The starting design was a nanobody modelled against an Spx/MgsR family transcriptional regulator from Sphingomonadales.

Target sequence: MLTLHGIPNCDTVKKARTWLAAAGIEARFHDFRKDGVPEALDDWVTALGWEVLLNRAGTSFRALPEAERTGLDAGRALALMRTAPAMIKRPVLCGTSGGGRPVLQVSFKPENWAAALAD

Starting nanobody: QVQLQESGGGLVQAGGSLRLSCAASGNISSIFGMGWYRQAPGKEREFVAGIFRVRTSYADSVKGRFTISRDNAKNTVYLQMNSLKPEDTAVYYCAAPSISSPDPYWGQGTQVTVSS

Folding the sequences together gives this model.
């Protein structure tokens, strides 16, 4: 089963949901704010690195004191993302494809998603 | 670019059947499946059914009544709509997800009207 994680009114998340649905790919939706930050975030950081997951371009991160924006490591990045879900890059597609392959995709990249889901 | 052309819409009595077609042309290798959406007056566009290779997906409201299928030789996808209800009345749009852009390709739509 695939789960698409994000914030439902984000344009990129909406486009990813439309894309998956039109491709005949069933996925549950996990709302970072309403459903909470998943425990799997630790596993994602371990698999991909905190730099891949932390949204440093958004207003939430940029509003942090400079001391909190520099010298980051996995532990501090995780704490930021759990405190402020807007700092998690979105969407995140995680789970198992229809053909049984593990899936973990961060940000909606149609070419990458098509390759991962082409079973 | 990909062009999608729907056909098969019309007026039908409740309990009846219609078959919609969506023919795709252009750069077919750039799409990752095809699907159907519908939009009733005053409502947002909603997913109906999608197909990629042998995988299919359906909205709960149409499961058991609608069947999506594909003819690869014609690059055409069909939506067989059985046991139609007045609430199925909508403009039905074909969509194709692109492998190169987050924006899908859309058809112009075809009207389906189910009378009681």
């Amino acid at each position: 089963m695939l789960t698409l994680h994000g914030i439902p009114n984000c344009d990129t998340v909406k486009k990813a949901r439309t894309w998956l649905a039109a491709a005949g790919i069933e996925a549950r939706f996990h709302d970072f704010r309403k459903d909470g930050v998943p425990e799997a975030l630790d596993d994602w950081v371990t698999a991909l690195g905190w730099e891949v997951l932390l949204n440093r371009a958004g207003t939430s991160f940029r509003a942090l004191p400079e001391a909190e924006r520099t010298g980051l490591d996995a532990g501090r990045a995780l704490a930021l993302m759990r405190t402020a879900p807007a700092m998690i890059k979105r969407p995140v597609l995680c789970g198992t494809s229809g053909g049984g392959r593990p899936v973990l995709q961060v940000s909606f990249k149609p070419e990458n998603w098509a390759a991962a889901l082409a079973d | 670019q990909v062009q999608l052309q729907e056909s098969g819409g019309g007026l039908v009595q409740a309990g009846g059947s219609l078959r919609l077609s969506c023919a795709a042309s252009g750069n077919i290798s750039s799409i990752f499946g095809m699907g159907w959406y519908r939009q009733a007056p005053g409502k947002e566009r909603e997913f109906v059914a999608g197909i990629f290779r042998v995988r299919t997906s359906y909205a709960d409201s149409v499961k058991g009544r609608f069947t999506i299928s594909r003819d690869n030789a014609k690059n055409t996808v069909y939506l067989q709509m059985n046991s139609l209800k007045p609430e199925d009345t909508a403009v039905y749009y074909c969509a194709a997800p692109s492998i190169s852009s987050p924006d899908p390709y859309w058809g112009q739509g075809t009207q389906v009207t189910v009378s009681s």

Residues are numbered sequentially along each chain, not by an antibody scheme. The nanobody sat across the target helix running through K15 to A23. CDR1 hydrogen-bonded to the backbone of target A22, CDR2 reached the target's C-terminal end, and CDR3 lay by target K15, W19 and E111. Framework Y37 and F47 met target T18 and A21. Every structure and outcome here came from a prediction model, and none was measured in a lab.

R55K+S101D was predicted to render the binder less potent than the starting design, which served as the first reference. In CDR2, R55 had formed a salt bridge with target D119 and a hydrogen bond to the backbone of target L117, whereas lysine merely leaned on target G98. CDR3 position 101 grazed target P110 as either residue, and binder P102 lost touch with target K15. Losing the arginine's bonds plausibly mattered, though the replacements were not separated.

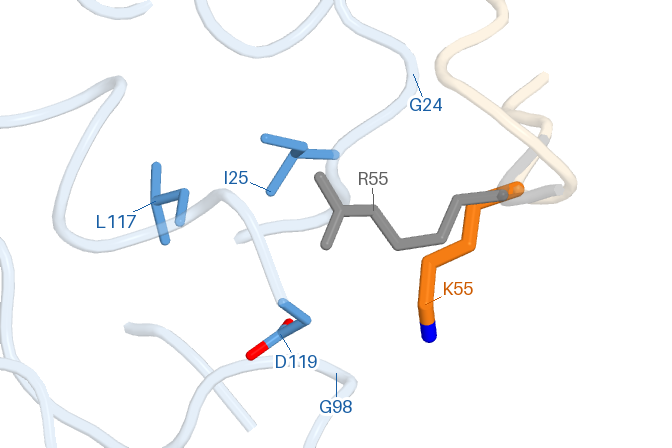
R55K near target G98, L117 and D119, with the old side chain gray, the new one orange and target residues blue. Throughout, dashed lines are the polar contacts of just the one model drawn; the text follows the consensus of the predictions, so the two can differ.

A95T+P97L, both in CDR3, was predicted to weaken binding greatly, and the model could not place the binder reliably. A95 had brushed target A22, while P97 had nestled against target W19, A22 and A23. Either larger side chain might have crowded this helix face.

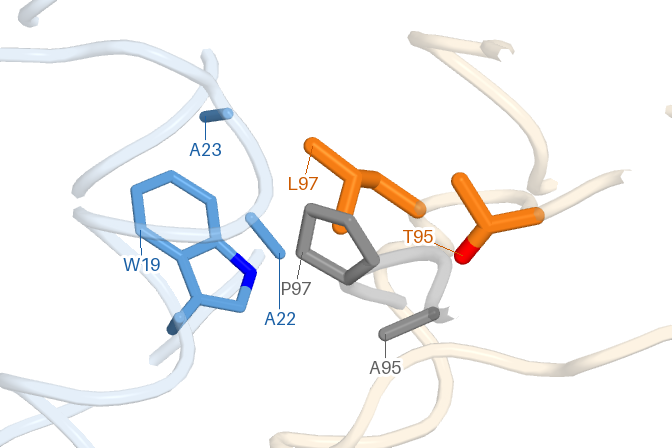
A95T+P97L beside target W19, A22 and A23.

Carrying G50R+P102H, the binder was computed to be severely impaired relative to the reference, with no dependable docking. G50 in CDR2 had skimmed target A21, A22 and G24, probably leaving little room for arginine. P102 had rested on target K15 and F108, and the histidine's share of the loss was unknown.

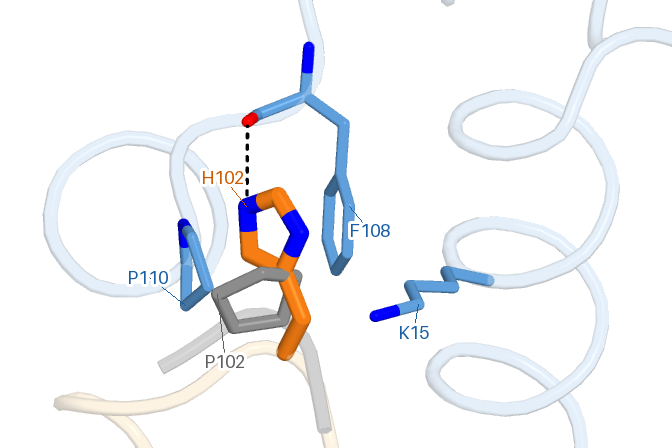
P102H beside target K15, F108 and P110.

For S98E, the model indicated impaired binding. This CDR3 position kept its backbone hydrogen bond to target W19, and binder I99 and S100 even gained contact with target E111. The contacts did not explain the decline.

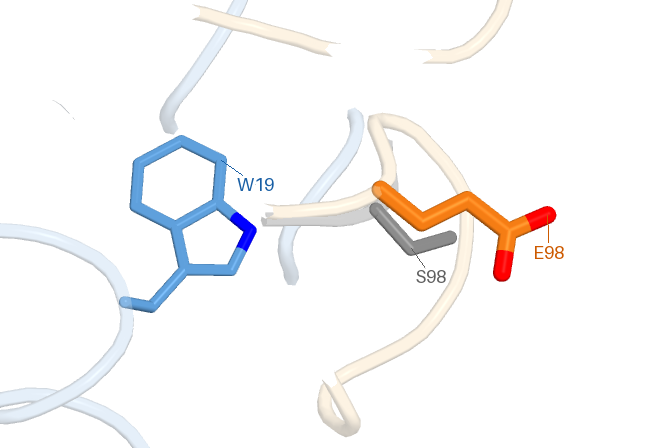
S98E next to target W19.

With G33R+P97L in place, the binder was predicted to underperform the reference by a wide margin, and its placement became uncertain. G33 in CDR1 had lightly touched target A22 and A23, which P97 also covered. Both replacements put bulk over the same alanines, so neither could be blamed alone.

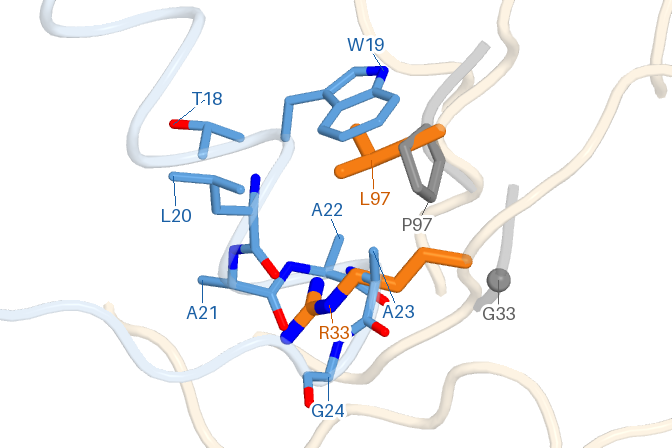
G33R+P97L laid onto the earlier pose, near target W19, A22 and A23.

F32Y was predicted to render the binder far less potent, leaving no trustworthy complex. F32 in CDR1 had filled a hydrophobic patch made of target W19, A23, I25, A114, L117 and A118. Tyrosine adds only a hydroxyl, which suggested that the patch offered that group neither space nor a hydrogen-bonding partner.

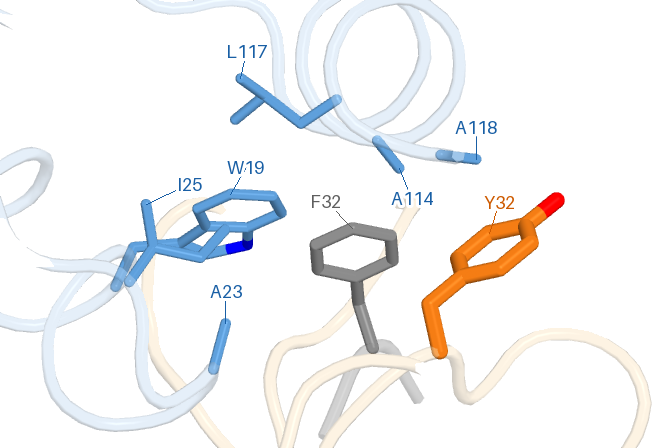
F32Y among target W19, A23, I25, A114, L117 and A118.

P97Y weakened predicted binding sharply, and no convincing arrangement emerged. Proline's compact ring had fitted against target W19, A22 and A23 while restraining the CDR3 backbone. Tyrosine probably spoiled the fit, the loop shape or both, as leucine may have done earlier.

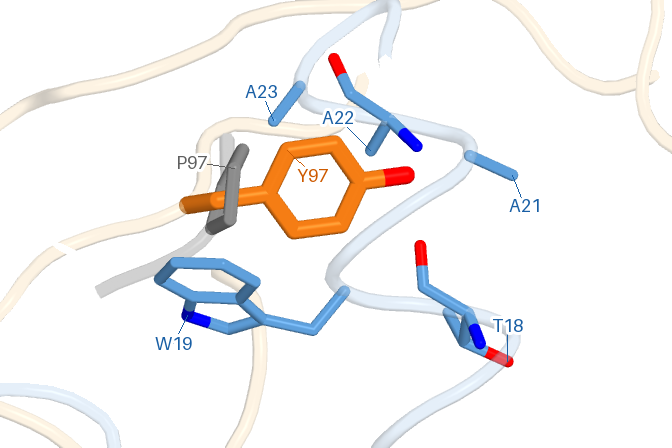
P97Y laid onto the earlier pose, near target W19, A22 and A23.

Carrying P102E, the binder was improved in predicted binding and became the reference. Glutamate kept proline's contacts with target K15 and F108, extended to target P110 and formed a salt bridge with K15. The gain could have come from the broader contact, the charge or the removal of proline's backbone constraint.

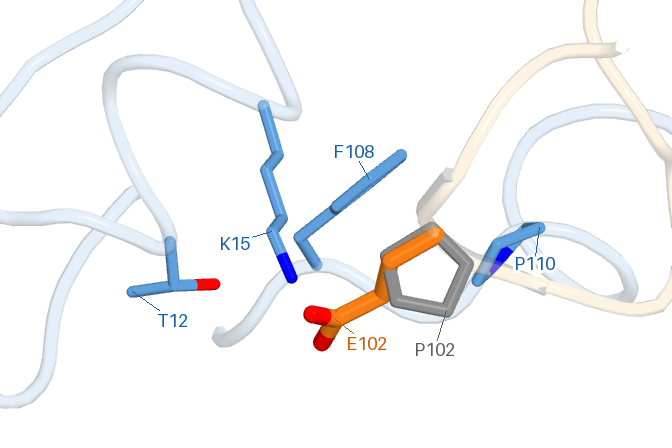
P102E with target T12, K15, F108 and P110.

For G33D+R53Q, the model reported heavily impaired binding and did not settle on a binding mode. R53 in CDR2 had hydrogen-bonded to the backbone of target A118 and D119, which the shorter, neutral glutamine might not reach. Aspartate also placed a charge beside target A22 and A23. Either could have been costly.

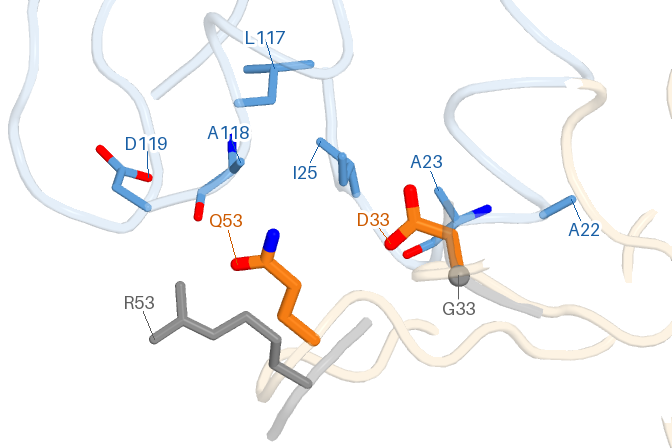
G33D+R53Q laid onto the earlier pose, near target A22, A23, A118 and D119.

With E102V in place, the binder roughly matched the reference in the prediction. Valine gave up the salt bridge but still touched target K15, F108 and P110. Charge therefore seemed dispensable here, and the advantage over proline more likely lay in reaching P110 or freeing the backbone. E102 was kept.

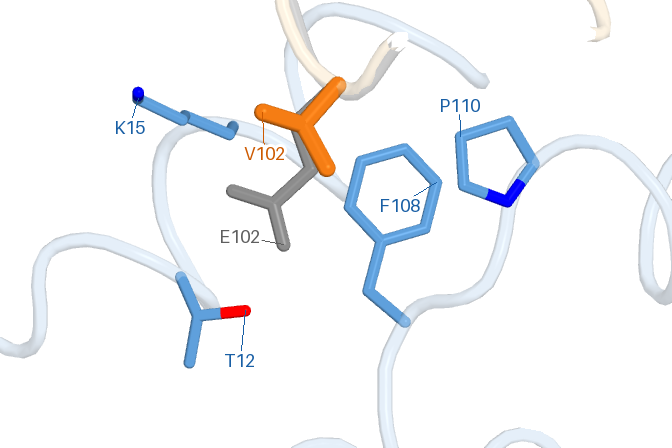
E102V with target T12, K15, F108 and P110.

G50L was predicted to render the binder much less potent, with no reliable orientation on the target. Glycine had allowed a close approach to target A21, A22 and G24. The lone replacement suggested that bulk here was enough to disrupt the interface, which could also account for the earlier G50R result.

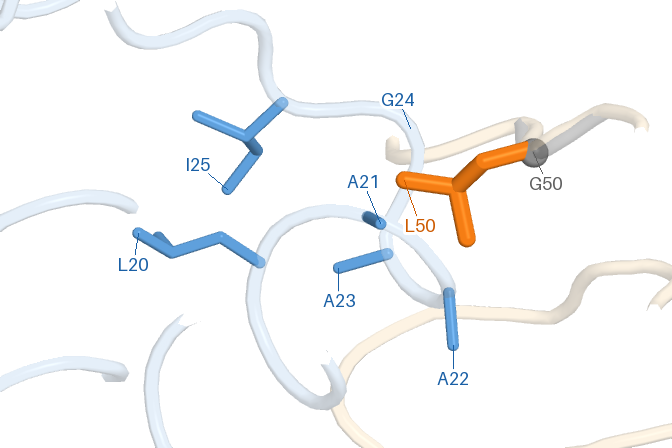
G50L laid onto the earlier pose, near target A21, A22 and G24.

G33R alone greatly weakened modelled binding. Arginine did find contacts, lying against target A23 and I25 and hydrogen-bonding to the backbone of target A23 and L117. Binder Y37 and P104 also picked up target A22. However, binder M34 lost its backbone pairing with A22, Y37 stopped resting on target T18, and R53 lost its bond to target A118. Accommodating arginine apparently displaced interactions worth more than those it added.

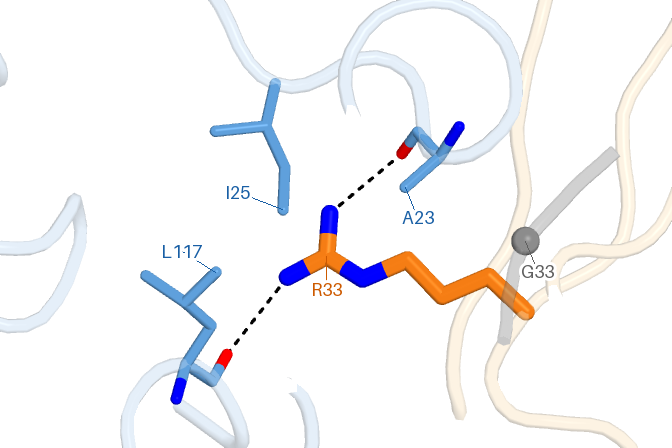
G33R against target A23, I25 and L117.

Carrying G35K+S101Y, the binder was predicted to be badly impaired relative to the reference, and its position was unresolved. G35 in CDR1 had made a main-chain hydrogen bond with target A22, while S101 had only brushed target W19 and P110. Lysine may have pushed the backbones apart, but the tyrosine could not be ruled out.

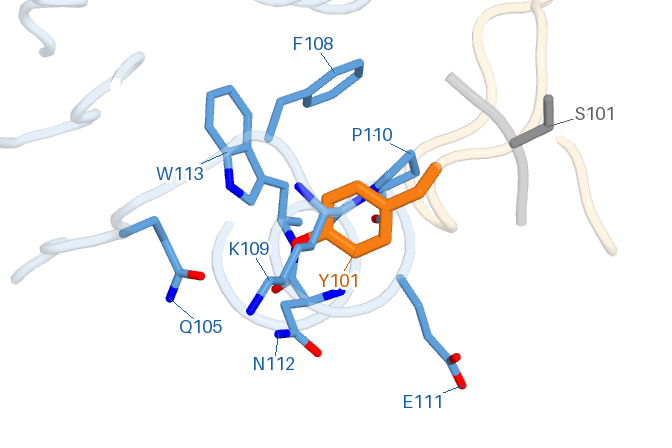
S101Y laid onto the earlier pose, near target F108, P110 and E111.

For S57H, the model showed essentially unaltered binding. In CDR2, histidine kept serine's contact with target G24 and added target E26. Binder R55 gained a hydrogen bond to the backbone of target G98, while F32 lost contact with target A118. The position evidently had room for a ring, but the replacement was not retained.

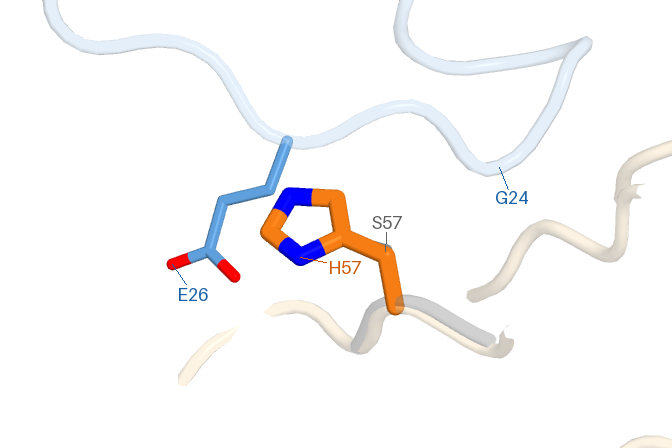
S57H beside target G24 and E26.

With P104L in place, the binder was predicted to outperform the reference, and it took over that role. This CDR3 proline had scarcely reached target T18, whereas leucine lay against both T18 and W19. The longer nonpolar side chain probably covered helix surface that had been left underused.

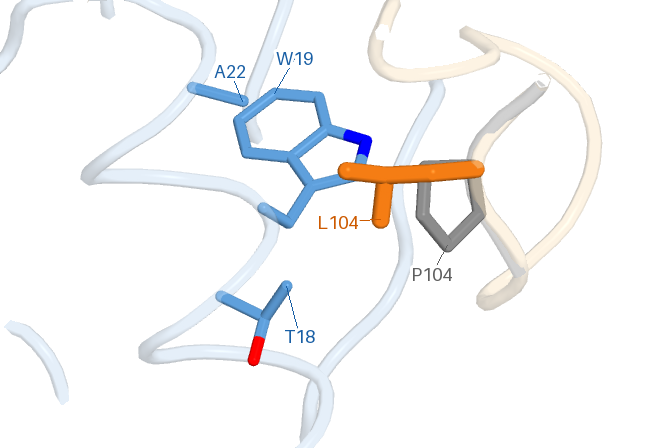
P104L beside target T18, W19 and A22.

F52R+S57L was predicted to render the binder more potent, and both CDR2 replacements were carried forward. In the reference, F52 had touched target A118 and shared a main-chain hydrogen bond with target A23. Arginine lay against both and instead bonded to the backbone of A118, near the target's acidic C-terminus. Leucine widened serine's contact from target G24 to A21 and E26. Binder R55 shifted from target L117 to G98, and F32 lost target I25. Neither replacement could be credited alone, particularly as reaching E26 had not helped with histidine.

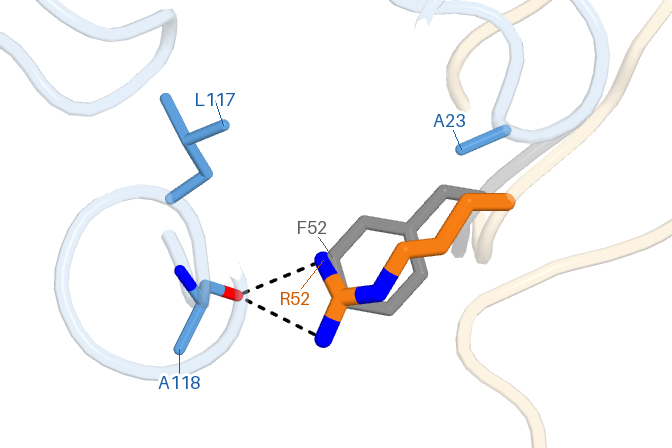
F52R with target A23, L117 and A118.

G50S+T56I had no clear effect on predicted binding and was not adopted. Serine hydrogen-bonded to the backbone of target A21 and G24 and touched target A22, apparently fitting where leucine and arginine had not. In CDR2, T56 had grazed target G24, but isoleucine made no consistent contact. Binder M34 and R55 lost their bonds to target A22 and G98, and L57 left target A21, perhaps cancelling serine's gains.

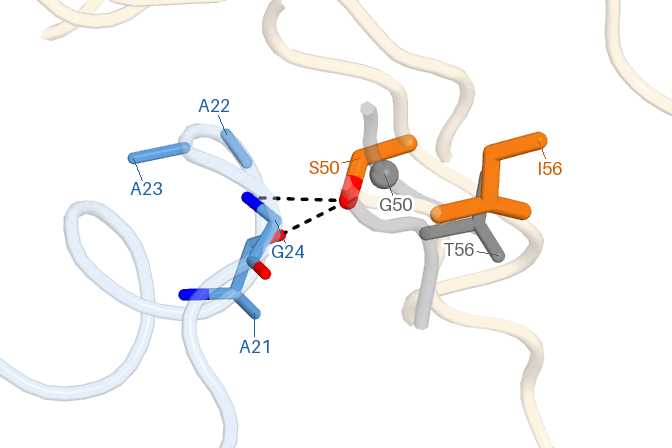
G50S+T56I near target A21, A22, A23 and G24.

The best design overall carried F52R+S57L+P102E+P104L. It was predicted to bind far better than the start, with a confidently modelled interface.

Final nanobody: QVQLQESGGGLVQAGGSLRLSCAASGNISSIFGMGWYRQAPGKEREFVAGIRRVRTLYADSVKGRFTISRDNAKNTVYLQMNSLKPEDTAVYYCAAPSISSEDLYWGQGTQVTVSS

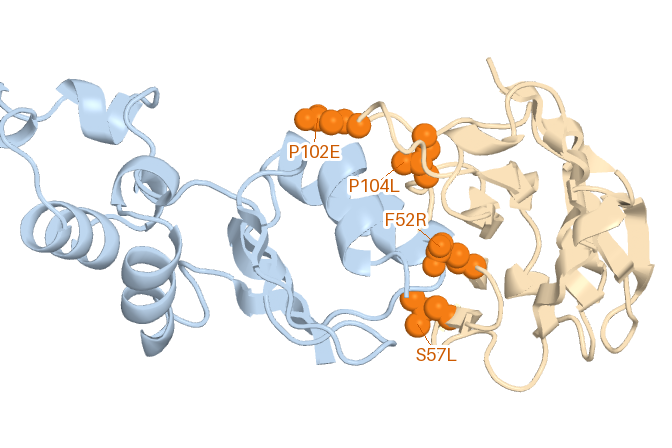
The final complex, with the target pale blue, the binder pale orange and the side chains that differ from the start as orange spheres.

The predictions favored a close fit over target W19, A22 and A23. On the binder, that meant phenylalanine at 32 in the hydrophobic patch, proline at 97, glycine at 33 and glycine or serine at 50, with the M34 backbone paired to target A22. Around this core, they favored leucine at 104 over target T18 and W19, and a side chain at 102 spanning target K15, F108 and P110, whether glutamate or valine. In CDR2, the preferred combination was arginines at 52, 53 and 55 bonding to the target backbone at A118 and G98, together with leucine at 57, although their individual contributions were not isolated.

The predictions argued against a hydroxyl on the ring at 32, glutamate at 98 and bulky residues at 33, 50 or 97. Enlarging 35 or 95 was also suspect, but was tested only in pairs. Added contacts alone did not ensure better predicted binding, especially when they displaced existing backbone hydrogen bonds.